The binder covered a mostly helical surface of a protein adenylyltransferase from Lactobacillaceae, where leucine and valine side chains lay among charged and polar ones, with a loop running alongside. Every structure and binding change described here was predicted by computation, and none was measured.

Target sequence: MDWIAETLQDNGTLKNKLGIRNAHKLHELETLVTQHRQESLVRFPITSVIDLQKIHKWLFSDLYEWAGEFRQGDFQKGSTRFFPRSRFSLAIQDIDQQIYHINETHYKLKIIFSSDLANLLLDINNFHPFREGNGRAQRLFISMLAEQNGYIIHLANGSAIYEDYMNASKQDNLSLMADVVFRSIEE

Starting minibinder, 92 residues: MEERIKKIKNPKLRKVVRKVIKKLDKILEKYPEAKKEGVLNFAVNVALGDGEELNVPVLKEFSEKDLEKIIDLLVKVGKAYNEALAEEAAAN

This is the structural model for those sequences.
């Protein structure tokens, strides 16, 4: 049984709690709703992948039954194959260890924090645990983790640094991502 | 409702919201009052942009044509809200 097909309506638009059949309209409403949800989020400590699931659920629960839930199988976008579902426990273990390390480290150099956060960011990107909405959940997650460690990150949609972020993410390039994170930190 | 609209600080945004509410009210006349109130409240909530409880309206059981019109109007409020935020940031 194709788990991807089970998330789609007969016309290829994502099944959603609202019964929207036009994919473009669904996307427009989704953008509106998730922006509002993000702005109203009462921030909480980031300690594990469970917190990424909580963020995703908060952003998308009005729209999708699978909000906050890991995808049920393997997933590919274009030529990019994401981390295999069967090995999710290994990805979670690695990511949780990186989060713990970041939270326990007293960073003296901004560039070292940026390198650690960039590596985490790329690993979460490859993990790609949800049906959709990974990017928004990931960016909010990273922003919250950085803030609790004393770093304010600015990755405004439509900015030049946001374009560099997307490029570094697409290339899975640690050096590029570390540079992006470093430049995005306020101070 | 009128009390909540008055809380919208930006005059341009408030004007957009009043126009959207008028159009939504006309589209929603043929639907149950609870669904009408849900959609209208959501439009105002978007414009207020606060962390208050947001109740996304239940958009099920609208005709496809009406649903698309409702979404267009809600998105219009969202775009106006973003413009108001940009104006506020530029002024400060």
């Amino acid at each position: 049984m194709d788990w991807i097909a089970e998330t789609l309506q007969d016309n290829g638009t994502l099944k959603n709690k609202l019964g929207i059949r036009n994919a473009h309209k669904l996307h427009e409403l989704e953008t509106l709703v998730t922006q509002h949800r993000q702005e109203s989020l009462v921030r909480f400590p980031i300690t594990s992948v469970i917190d990424l699931q909580k963020i995703h659920k908060w952003l998308f629960s009005d729209l999708y039954e699978w909000a906050g839930e890991f995808r049920q199988g393997d997933f590919q976008k274009g030529s990019t194959r994401f981390f295999p579902r069967s090995r999710f426990s290994l990805a979670i273990q690695d990511i949780d260890q990186q989060i713990y390390h970041i939270n326990e480290t007293h960073y003296k150099l901004k560039i070292i924090f940026s390198s650690d956060l960039a590596n985490l960011l790329l690993d979460i990107n490859n993990f790609h645990p949800f049906r959709e909405g990974n990017g928004r959940a990931q960016r909010l997650f990273i922003s919250m983790l950085a803030e609790q460690n004393g770093y304010i990150i600015h990755l405004a949609n439509g900015s030049a640094i946001y374009e560099d972020y997307m490029n570094a993410s697409k290339q899975d390039n640690l050096s590029l991502m570390a540079d992006v994170v470093f430049r995005s930190i306020e101070e | 409702m009128e009390e909540r609209i008055k809380k919208i600080k930006n005059p341009k945004l408030r004007k957009v919201v009043r126009k959207v509410i008028k159009k939504l009210d006309k589209i929603l006349e043929k639907y149950p009052e609870a669904k009408k109130e849900g959609v209208l409240n959501f439009a105002v909530n978007v414009a207020l942009g606060d962390g208050e409880e947001l109740n996304v309206p239940v958009l099920k059981e609208f005709s496809e044509k009406d649903l698309e019109k409702i979404i267009d109007l809600l998105v219009k409020v969202g775009k106006a809200y973003n413009e108001a935020l940009a104006e506020e940031a530029a002024a400060n």

The binder's fourth helix set I71 against target I20, K25 and L29, while its D72 formed a salt bridge with target K25. From the third helix, binder V46 met target L32, and the loop between these helices reached target K17, L18 and D62. Each candidate carried one edit to the parent, meaning the best design up to that point.

The first candidate, L85T, changed a fourth-helix leucine that only grazed target E39. This variant was predicted to engage the target less strongly than the parent did. Threonine made no steady contact, and binder I71 lost its packing against target L29. Threonine suits helices less well than leucine, which may have unsettled this one.

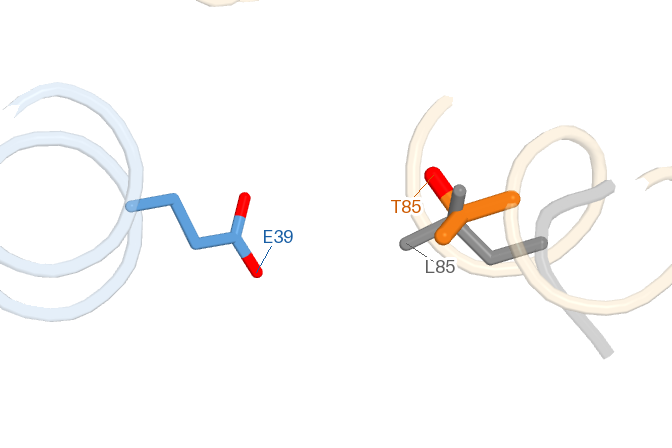
L85T beside target E39, with the old side chain in gray, the new one in orange and target residues in blue. In every panel, a dashed line is a polar contact in that particular model; the text follows the consensus of the predictions, so the two can differ.

V75L lengthened a fourth-helix valine that rested against target E28. The thing to know about this edit is that it greatly weakened the modeled interaction. Leucine reached target K25 and L29 as well as E28, but binder I71 lost L29 and the loop contacts shifted. The longer side chain probably competed with its neighbor for space.

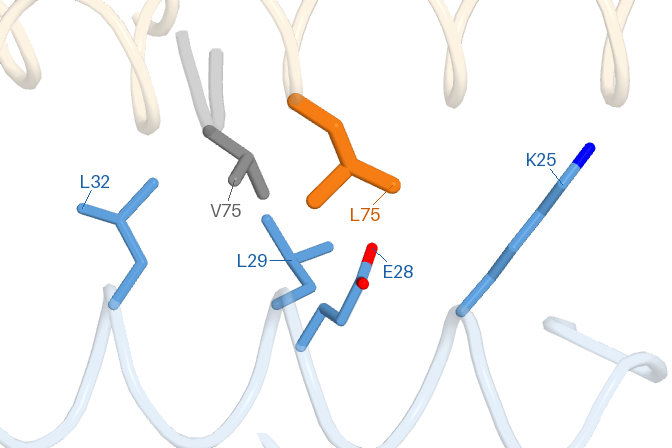
V75L with target K25, E28, L29 and L32.

Y81R replaced a fourth-helix tyrosine that lightly brushed target E39. When modeled, it appeared to enhance binding. Arginine formed a salt bridge with E39, and binder V56 gained packing against target V33. A long, positively charged side chain likely suited the acidic partner that tyrosine had scarcely used. This candidate became the parent.

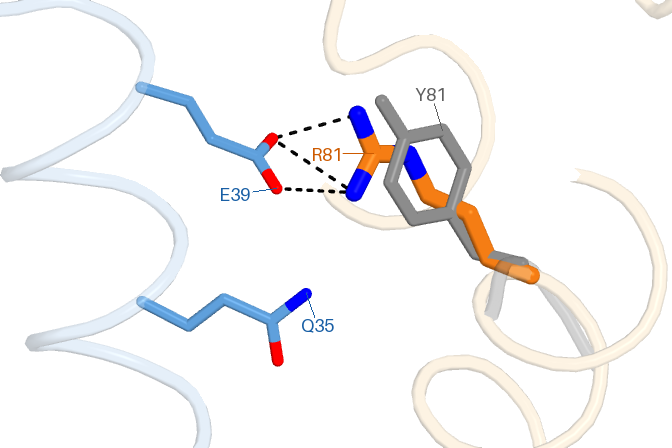
Y81R with target Q35 and E39.

G78M added a side chain to the fourth helix, where glycine had just skimmed target L32. The predicted outcome for engagement was a large loss. Methionine packed against target T31, L32 and Q35, but farther along the helix binder E68 let go of target N22, and binder I71 of target I20. The added bulk may have levered the helix out of position.

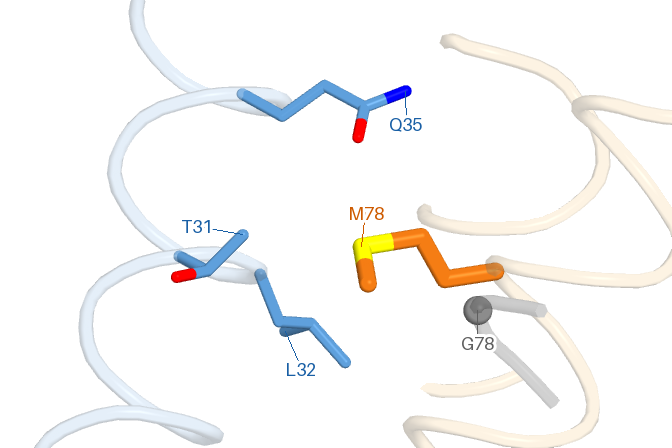
G78M with target T31, L32 and Q35.

K60P changed a loop lysine that lay against target L18. The variant was predicted to engage the target about as strongly as the parent did. Proline found no steady partner, binder E68 lost its hydrogen bond to target N22, and binder I71 lost target K25. These contacts seemed dispensable here, but with nothing gained, the parent stayed.

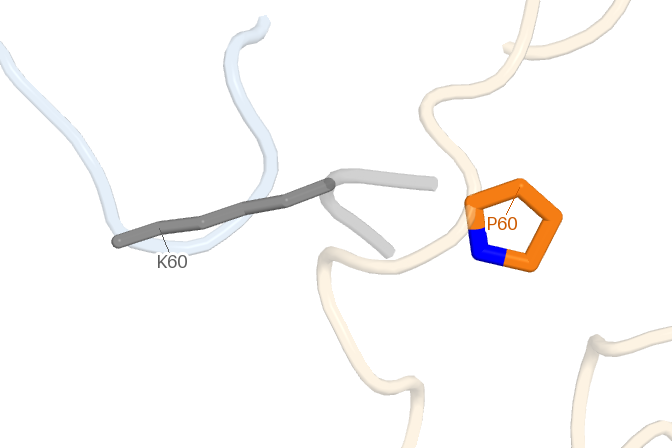
K60P, with the old binder laid onto the new pose and no target residue near enough to draw.

L54D put an acid in place of a loop leucine that packed against target H36. This edit sharply weakened the computed interaction. Aspartate held no steady contact with the target. Short, charged and inclined to stay in water, it was probably a poor substitute for leucine's nonpolar surface against the histidine ring.

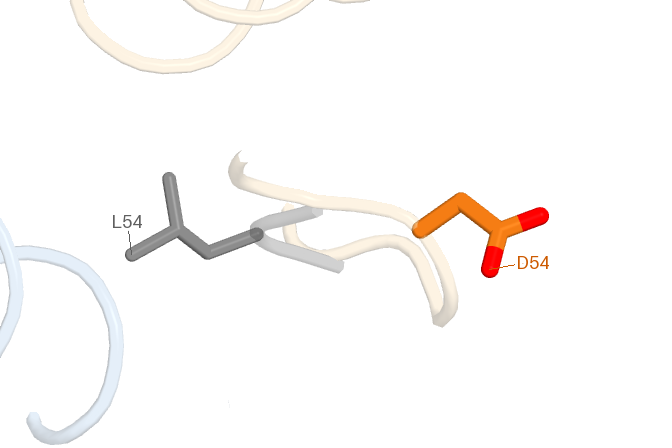
L54D, with the old binder overlaid on the new pose and no target residue within drawing range.

E64I replaced a fourth-helix glutamate that leaned on target R21. In the model, it appeared to impair binding severely. Isoleucine made no lasting contact. The binder's loop rearranged too: its E53 gained a salt bridge to target R37, while its L54, V56 and K60 each lost packing. A polar, acidic residue may have better suited the neighborhood of target R21.

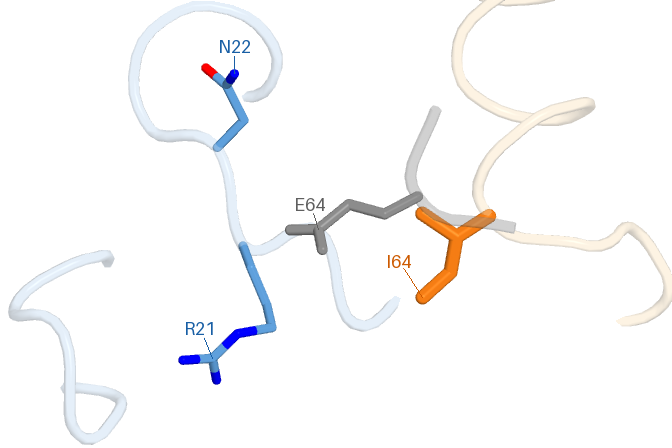
E64I with target R21 and N22.

L54A trimmed the loop leucine that sat against target H36. The computed outcome for engagement was a loss. Alanine contacted target R37 and W58 instead, and its backbone hydrogen-bonded to R37, while binder I71 lost target K25. The new contacts apparently did not repay the loss of leucine's fit against H36.

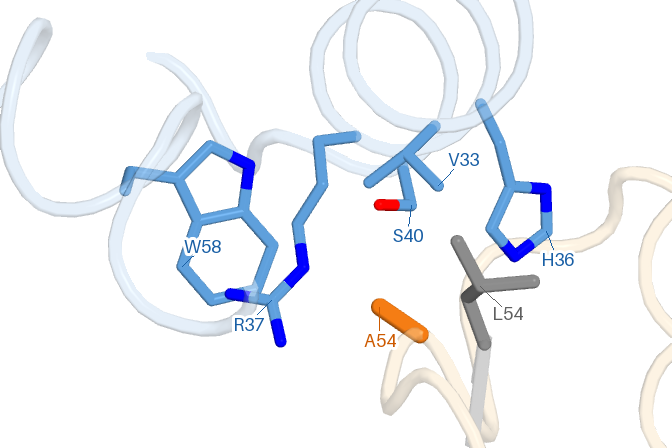
L54A with target V33, H36, R37, S40 and W58.

I71Q placed a polar amide in the fourth helix, where isoleucine had nestled among target I20, K25 and L29. The variant was predicted to engage the target far less strongly than the parent did. It could not be placed on the target with confidence, so its contacts were unknown. Plausibly, glutamine disrupted a hydrophobic anchor, since burying an amide without hydrogen-bond partners is costly.

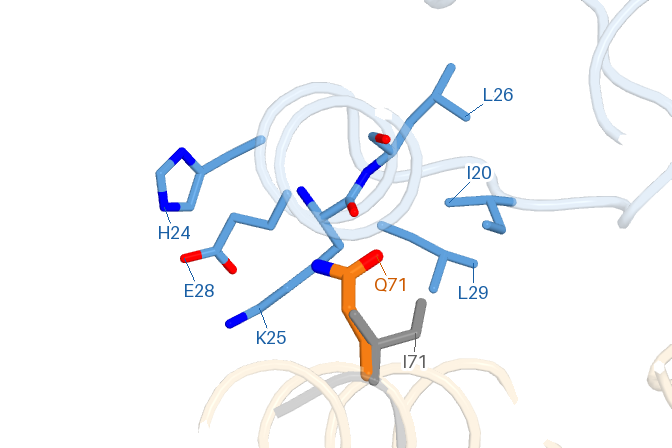
I71Q laid onto the parent's pose, with nearby target residues including I20, K25 and L29.

K60W swapped the loop lysine on target L18 for a large aromatic residue. The edit greatly weakened the predicted interaction. Tryptophan made only glancing contact with target K17 and L18. Because proline had been tolerated here, the trouble probably lay in accommodating the bulky ring rather than in losing lysine.

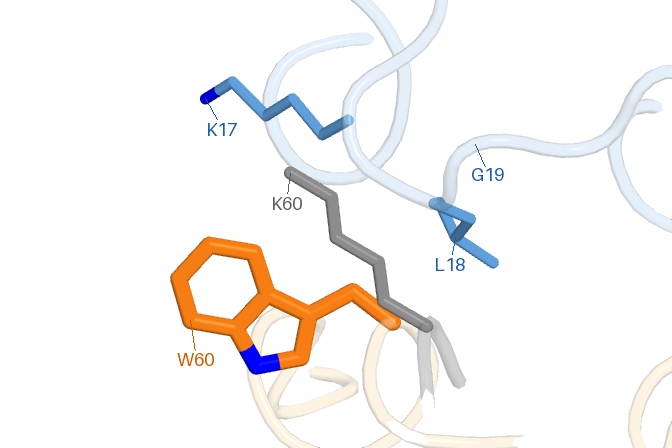
K60W with target K17, L18 and G19.

L54K brought a positive charge to the loop position that packed against target H36. As modeled, it appeared to impair binding badly. Lysine touched target W58 and made a backbone hydrogen bond to target R37, but left H36. All three replacements had given up that packing, suggesting that leucine's shape and nonpolar character mattered.

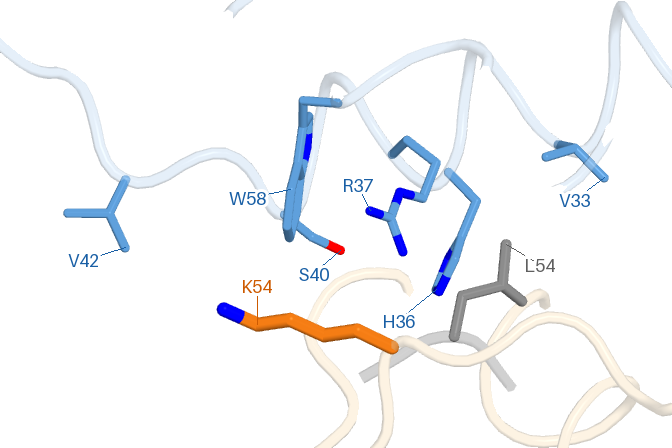
L54K with surrounding target residues, including H36, R37 and W58.

V75I added a single carbon to the fourth-helix valine beside target E28. The outcome for predicted engagement was a steep loss. Isoleucine still packed against E28, but binder V56, K60 and L67 lost contacts with target V33, L18 and I20, respectively. Together with V75L, this suggested a site with little room beyond valine.

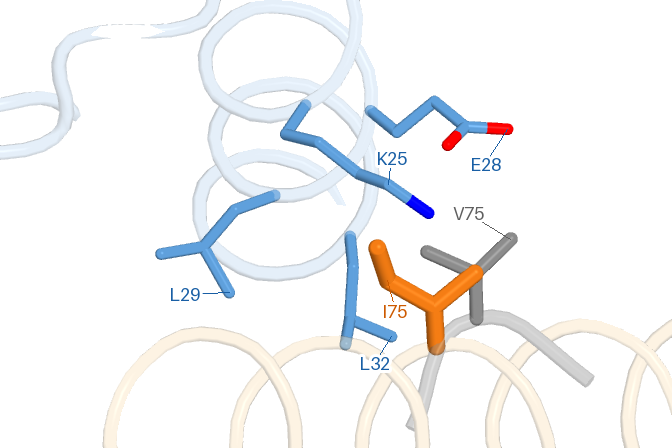
V75I with target K25, E28, L29 and L32.

G78V put a branched side chain where the fourth-helix glycine faintly touched target L32. This variant was computed to engage the target much less strongly than the parent did. Valine packed against L32, but binder V46 lost that same partner, and binder E68 left target N22. As with methionine, added bulk seemed to prevent the helix from seating closely.

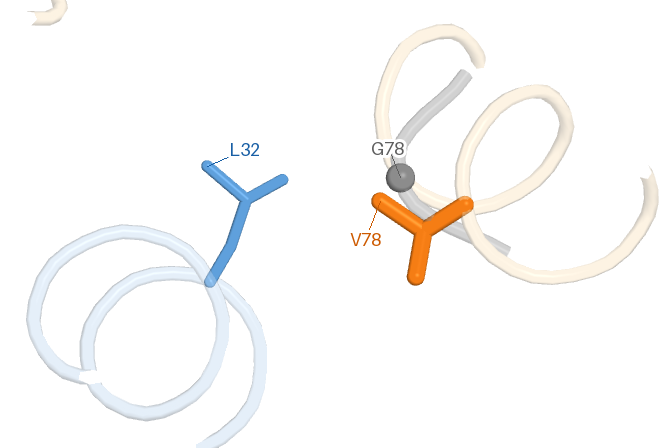
G78V with target L32.

E64Y exchanged the fourth-helix glutamate against target R21 for an aromatic residue. The edit weakened the modeled interaction by a wide margin. No reliable bound arrangement emerged, so contacts could not explain the result. Both edits at this position had removed a negative charge near the arginine, which may have been their shared cost.

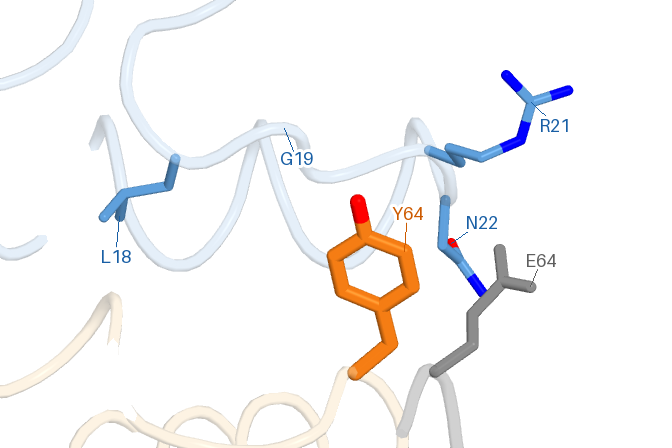
E64Y with target L18, G19, R21 and N22.

E68D shortened a fourth-helix glutamate that hydrogen-bonded to target N22 and packed against both N22 and K25. Once modeled, it appeared to enhance binding. Aspartate kept only the K25 packing, and binder L67 lost target I20. However, binder K79 gained a salt bridge with target E28, binder L59 reached target L29, and binder E52 made a backbone hydrogen bond to target H36. The shorter acid may have let the whole binder settle more favorably. This candidate became the parent.

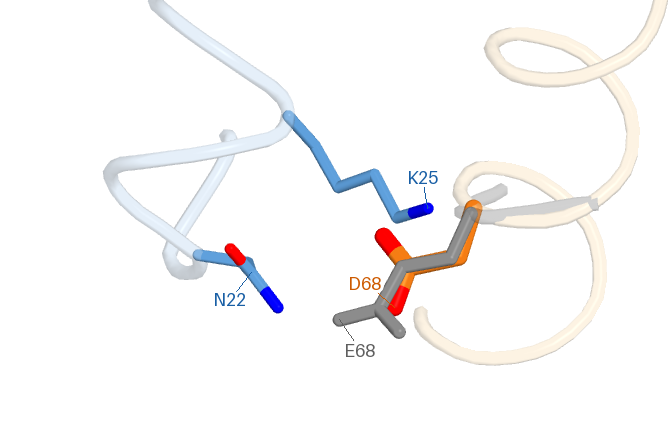
E68D with target N22 and K25.

R81Y returned tyrosine to the fourth-helix position where arginine formed a salt bridge with target E39. The predicted outcome for engagement was a large loss. Tyrosine hydrogen-bonded to E39 and packed against target H36, but binder E52, L59 and D68 lost contacts with target H36, L29 and K25, respectively. A neutral hydrogen bond apparently could not replace the charge pair, and arginine was kept.

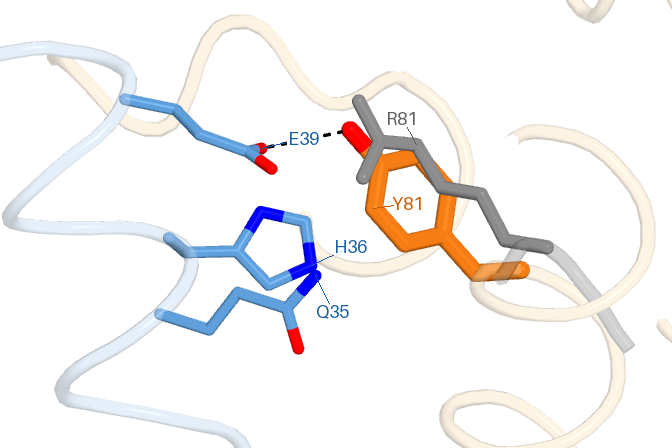
R81Y with target Q35, H36 and E39.

The best design overall carried Y81R/E68D. It was predicted to bind far better than the starting design, and its interface was modeled with confidence.

Final sequence: MEERIKKIKNPKLRKVVRKVIKKLDKILEKYPEAKKEGVLNFAVNVALGDGEELNVPVLKEFSEKDLDKIIDLLVKVGKARNEALAEEAAAN

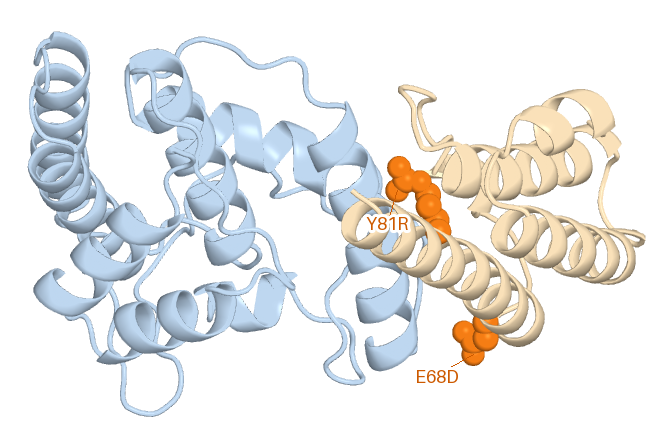
The final complex, with the target in pale blue, the binder in pale orange and the side chains of Y81R/E68D as orange spheres.

Against this target, the predictions favored a closely fitted nonpolar center. That meant isoleucine at binder position 71 against target I20, K25 and L29, valine at 75, and glycine at 78, which left room for binder V46 on target L32. In the binder's loop, they favored leucine at 54 against target H36. Binder V56 and L59 added hydrophobic packing around target L18, although neither was varied.

Around that center, the predictions favored complementary charges: binder R81 for target E39, binder E64 beside target R21, and the short acid D68 beside target K25. Binder D72 and K79, also never varied, formed salt bridges with target K25 and E28. The edits to avoid in the binder were extra bulk at 75 or 78, a polar residue at 71, small or charged residues at 54, hydrophobic or aromatic ones at 64, tryptophan at 60 and threonine at 85. New contacts at an edited position often came at the expense of others, so the predictions favored side chains that suited their partners while letting the rest of the binder sit well.